# Designing a minibinder for a DUF6634 family protein

The target is a DUF6634 family protein from Aurantimonadaceae.

Target sequence: MTILVPPFGEPQQLREELERLRRLVADVEALADGRHPSAAILDDAPIVEDWALALRSAPCLTGQFQGHPSIRNGQPGVTSDLWVLAPSHGYARTLSRFYRLGHAAGTDRGALQ

Starting binder: SLMEFLQLAIQTYSLLREIRDEMSQKYPKDYQKVKKLGLKANKYSNKRDYKKAMIYLSKMKKILEKVKKKL

A model of the two together, with the target as the first chain:
């Protein structure tokens, strides 16, 4: 889920999503240590029946990249999943890294004089 | 929709970032009006009322565009 950082006011969406992320991180850390969920946790979990693997899209950024570890400077590319977008502060955070935001597509660049 | 809201927010907030410092110094009354509209847009986006949030974003964008022409 993409969190928009507002230029004014409380970042309530960010705080709500932070708690979700904290729980996810704790669960993944336990799994990485070989600690699988207990029977009590699973007994309280919802069941998905007739389950199958599927893919769905997630928001990302497209554009021209500079200083990217795997995309040549000036080349077009696509980011990993966009978690935080802060246009008023000039940055975004994807799953992989922070990006500085340059000019937004479709906005006036202060073109020809 | 959520996508329409995000696109308008990108346009509006990117413009604010561009002119914010100069605007706050030269046009403080307009800056305070934009801030009030921004607080309302944030309020309604937190409630997932993107229709109302976009109303306030559009008003912000109009003021920002007017001020940018004067800078």

Nothing here has been measured: all structures and effects on binding are a model's predictions.

## Round 1: F5→M and Y31→N

Binder F5 (helix 1) rests on target L4, and Y31 (helix 2) on target F8. What happens with F5→M and Y31→N?

Result: The design ranks worse, leaving the starting binder as the incumbent. M5 still meets L4, but N31 has no steady contact. A short, polar side chain probably covers F8 poorly.

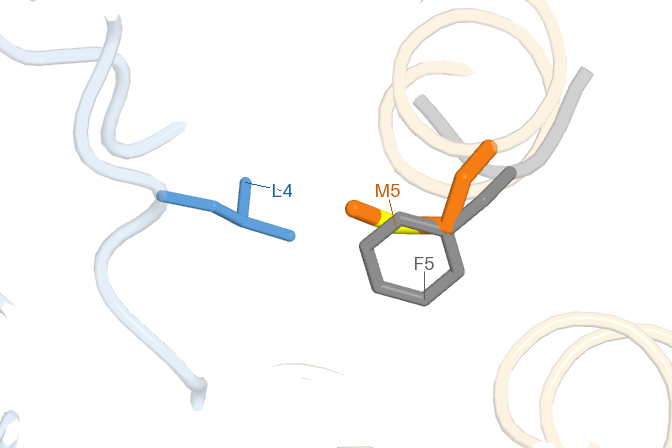
F5→M beside target L4, with the old side chain gray, the new one orange and the target blue. The close-ups each come from a single predicted structure, whose polar contacts are dashed; a bond that most other predictions lack is treated as absent in the text.

## Round 2: L39→M and N42→W

L39 lies against target F8, while N42 touches target P6 and hydrogen-bonds to the backbone of E10. How do L39→M and N42→W fare?

Result: A weaker binder is expected. Both replacements keep those contacts, but binder N46 loses target Q12, perhaps because the bulky tryptophan shifts helix 2.

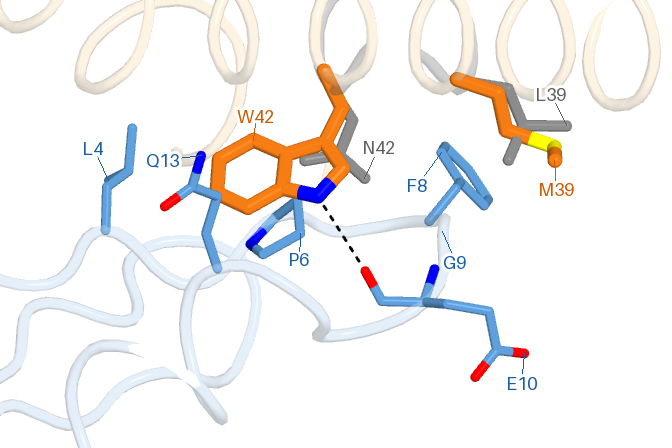
N42→W and L39→M near target P6, F8 and E10.

## Round 3: E18→K and V34→L

E18 has no steady target contact, and V34 only grazes target F8. What do E18→K and V34→L do?

Result: This design ranks better and becomes the incumbent. L34 settles against F8, K18 brushes target H103 and D108, and binder A9 gains target L4. Longer hydrophobic reach and a positive charge near D108 could both help.

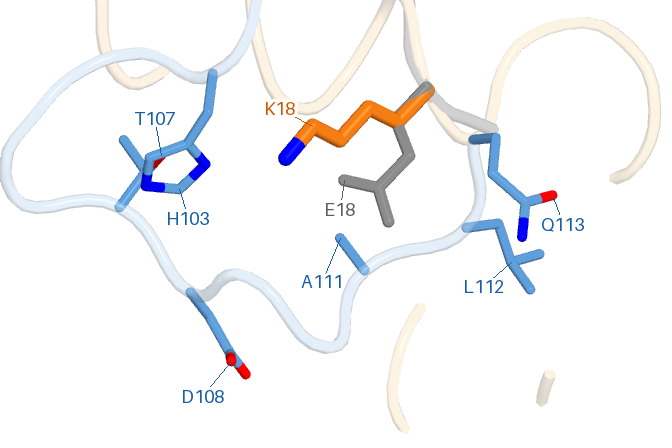
E18→K near target H103 and D108.

## Round 4: A41→V and S45→N

In helix 2, A41 makes no steady target contact, while S45 hydrogen-bonds through its backbone to target Q13. What follows from A41→V and S45→N?

Result: The design is expected to be a stronger binder, so both changes stay. N45 hydrogen-bonds to Q13, plausibly a good match between amides, while V41 remains off the interface. The gain comes despite a lost salt bridge between binder R48 and target E16.

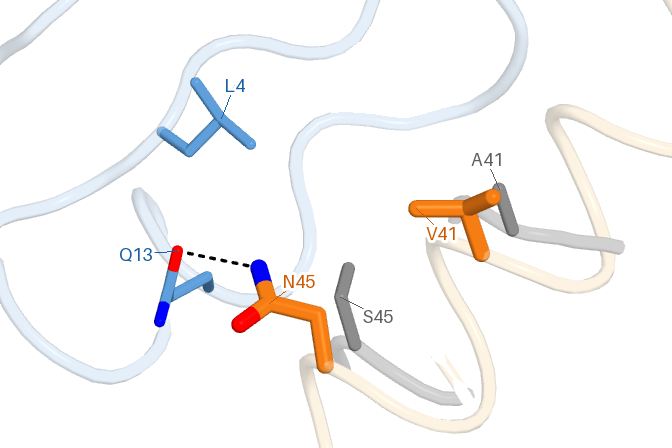
S45→N and A41→V with target L4 and Q13.

## Round 5: A9→G and G38→A

A9 sits against target L4, and G38 skims target F8. Where do A9→G and G38→A leave the design?

Result: It ranks worse. A38 reaches target P7 and F8, but binder L39 loses F8, and G9 hardly meets L4. Glycine may cost both packing and helix stability.

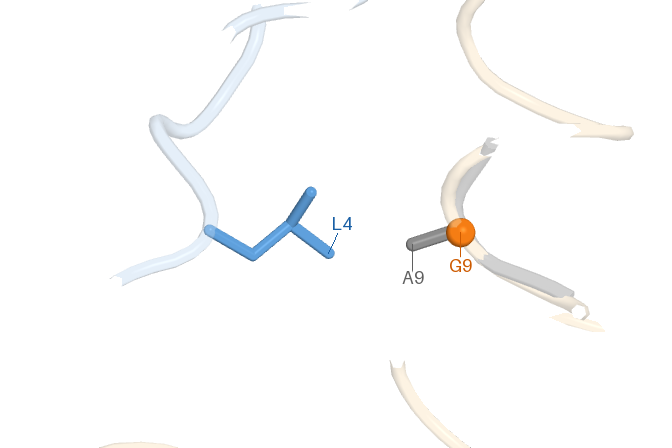
A9→G beside target L4.

## Round 6: I10→K and K35→R

I10 contacts target L85, and K35 lies along target F8. What is the effect of I10→K and K35→R?

Result: The ranking is about level, and the incumbent stays. R35 keeps F8. K10 trades L85 for target A104 and a hydrogen bond to the A105 backbone, possibly an even exchange.

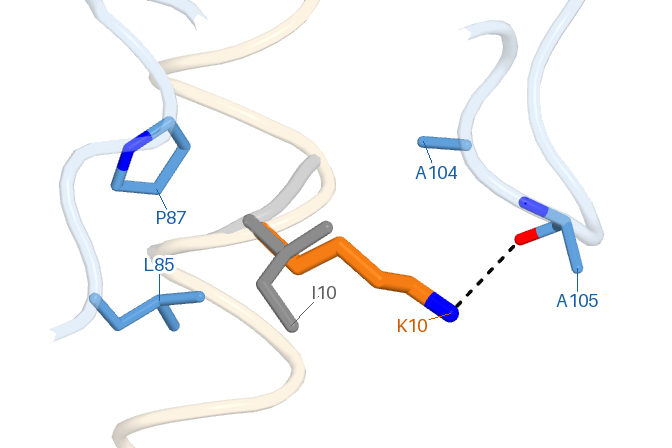
I10→K among target L85, A104 and A105.

## Round 7: Q11→M and R48→K

Q11 grazes target T107. R48, in a binder loop, touches target M1 near the like-charged target R20. How do Q11→M and R48→K compare?

Result: Predicted binding is essentially unchanged, and neither change is kept. Neither new residue holds a steady contact, suggesting that these positions contribute little overall.

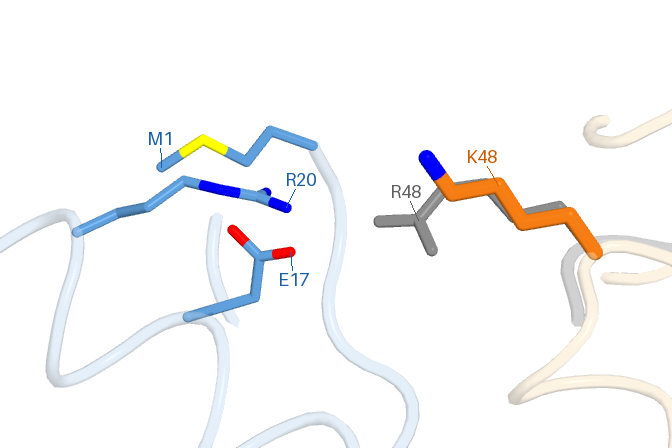
R48→K near target M1, E17 and R20.

## Round 8: L6→F and M23→I

L6 touches target T2, while M23 has no steady target contact. What comes of L6→F and M23→I?

Result: The pair ranks better, giving a new incumbent. F6 spans target T2, L4 and L85, so its broad ring likely covers this hydrophobic patch more fully. I23 stays off the interface, though it could help indirectly.

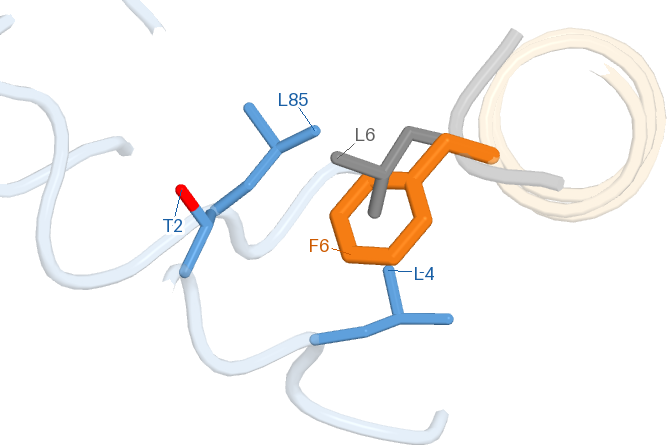
L6→F with target T2, L4 and L85.

## Round 9: Y13→V and N42→H

Y13 bridges target L4, P7, P87 and S88. N42 touches target P6 and now hydrogen-bonds to the F8 backbone. What happens with Y13→V and N42→H?

Result: The design ranks far worse, and the complex cannot be modelled reliably. Valine may be too small to replace the bridging ring, but there are no trustworthy contacts to judge by.

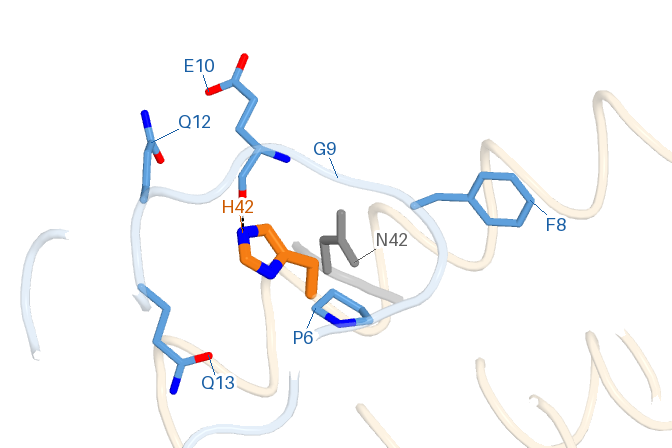
N42→H near target P6, F8 and E10.

## Round 10: L16→M and N45→A

L16 nestles against target P7 and F8, and N45 hydrogen-bonds to target Q13. How does the design respond to L16→M and N45→A?

Result: It is expected to be a weaker binder. M16 keeps both partners, whereas A45 loses Q13, making the missing amide the likelier cause.

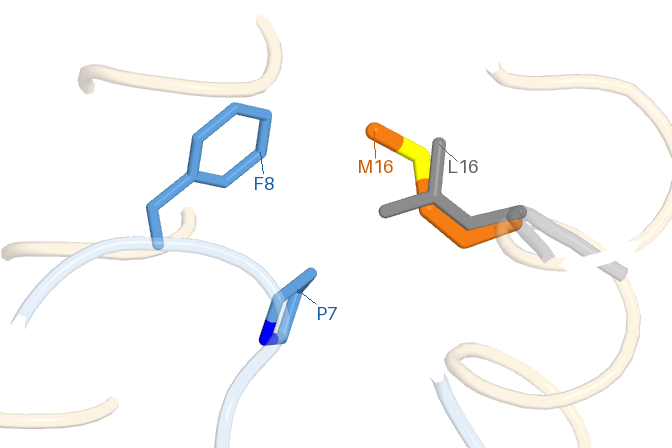
L16→M beside target P7 and F8.

## Round 11: Q11→E and Y13→L

Q11 lightly touches target T107, and Y13 spans target L4, P7, P87 and S88. What do Q11→E and Y13→L bring?

Result: This variant ranks worse than the incumbent. Both positions keep their partners, yet binder L16 and L34 lose target F8. Leucine may support the surrounding packing less well than tyrosine.

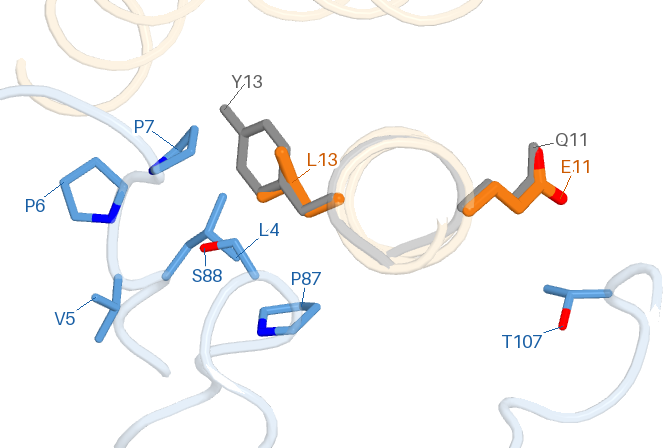
Y13→L and Q11→E with target L4, P7, P87, S88 and T107.

## Round 12: R17→T and K18→L

R17 lies along target S88, H89 and G90, and K18 hydrogen-bonds to the backbone of target D108. How do R17→T and K18→L perform?

Result: The prediction is for weaker binding. T17 retains only S88, and L18 merely brushes target G110. Lost reach and lost positive charge may both matter.

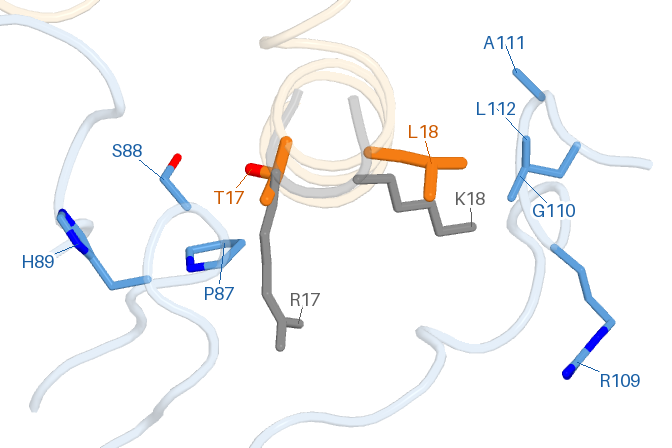
R17→T and K18→L near target S88, H89 and G110.

## Round 13: A9→K and I10→V

A9 and I10 meet target L4 and L85, respectively. What follows from A9→K and I10→V?

Result: A much weaker binder is expected. Both contacts persist, but binder F5 loses L4 and N45 loses target Q13. Lysine may crowd the area around L4 and shift the binder.

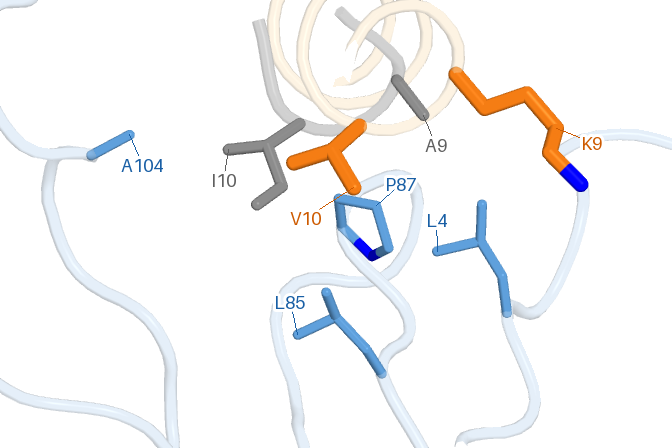
I10→V and A9→K with target L4 and L85.

## Round 14: I10→Y and R17→N

I10 rests on target L85, and R17 runs along target S88 to G90. Where do I10→Y and R17→N lead?

Result: They rank far worse. Y10 leaves L85 for target P87, L101, A104 and the G102 backbone, while N17 keeps only S88. Binder F6 also loses target L4. The new contacts seemingly cannot offset these losses.

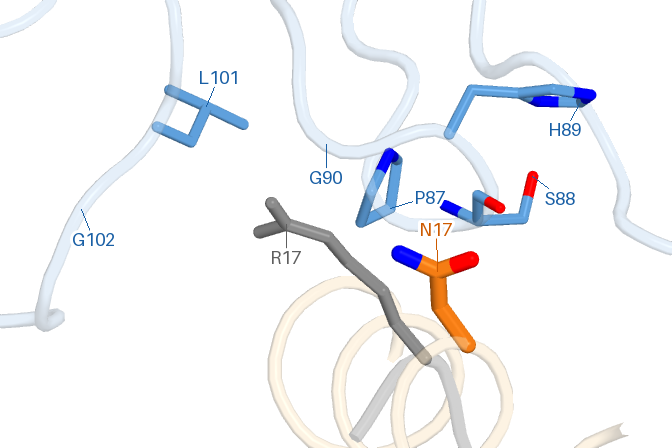
R17→N near target S88, H89 and G90.

## Round 15: A9→K and K18→F

A9 touches target L4, and K18 bonds to the backbone of target D108. What is the effect of A9→K and K18→F?

Result: The design falls far below the incumbent in rank. F18 trades D108 for target H103. K9 keeps L4, but binder F5 loses it, as in round 13, again suggesting crowding by lysine.

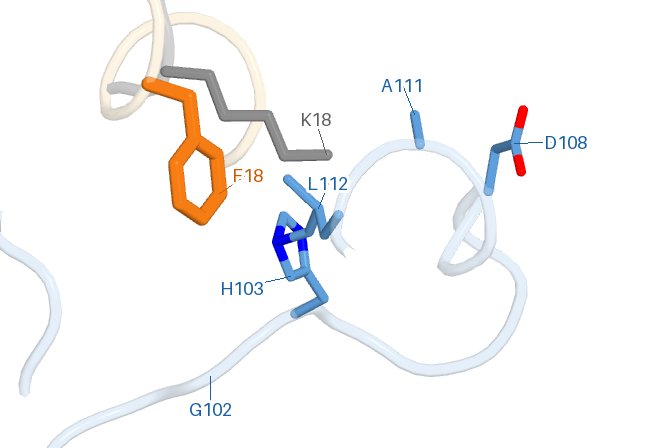
K18→F near target H103 and D108.

## Round 16: F5→Q and L34→V

F5 contacts target L4, and L34 contacts target F8. How do F5→Q and L34→V fare?

Result: The variant ranks worse. V34 still reaches F8, but Q5 and binder A9 both lose L4, and N45 loses target Q13. Polar glutamine probably suits L4 poorly.

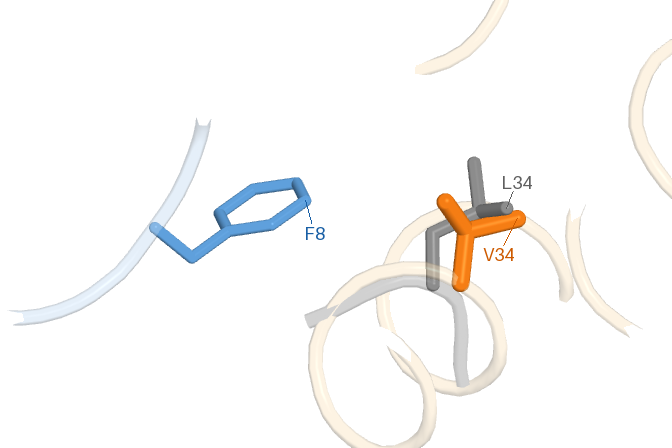
L34→V beside target F8.

## The final design

The round 8 design is the overall best, ranking far better than the start, with a confidently predicted interface. It carries L6→F, E18→K, M23→I, V34→L, A41→V and S45→N.

Final binder: SLMEFFQLAIQTYSLLRKIRDEISQKYPKDYQKLKKLGLKVNKYNNKRDYKKAMIYLSKMKKILEKVKKKL

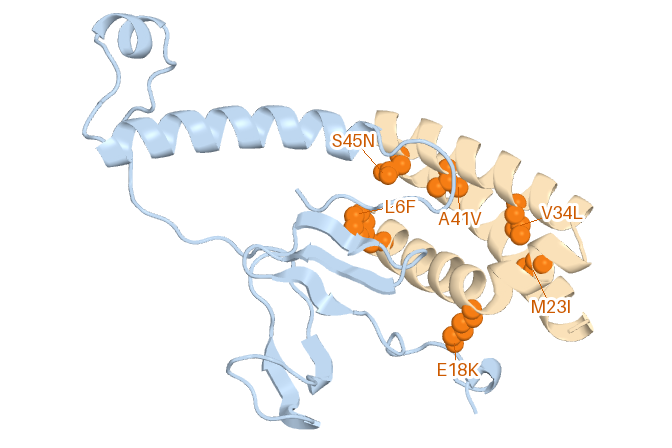
The final complex, with the target pale blue, the binder pale orange and the changed side chains as orange spheres.

## What this target wants from a binder

Because the changes came in pairs, preferences at single positions are inferences.

The predictions favor hydrophobic cover for the target's N-terminal stretch. Binder F5 and F6 set aromatic rings against target L4, with a small alanine at position 9, while F6 and I10 meet target L85. Binder Y13 bridges target L4 and P7 to P87 and S88. Target F8 is surrounded by binder L16, Y31, L34, K35 and L39.

Around this core, they favor long, positive side chains at binder 17 and 18, reaching target S88 to G90 and D108. Asparagines at 42, 45 and 46 supply hydrogen bonds to the target's F8 backbone, Q13 and Q12, respectively.

The predictions argue against lysine or glycine at binder 9, replacing the rings at 5, 13 or 31, shortening R17, hydrophobic residues at 18, larger rings at 42 and alanine at 45. Positions 35 and 48 appear to tolerate swaps between lysine and arginine.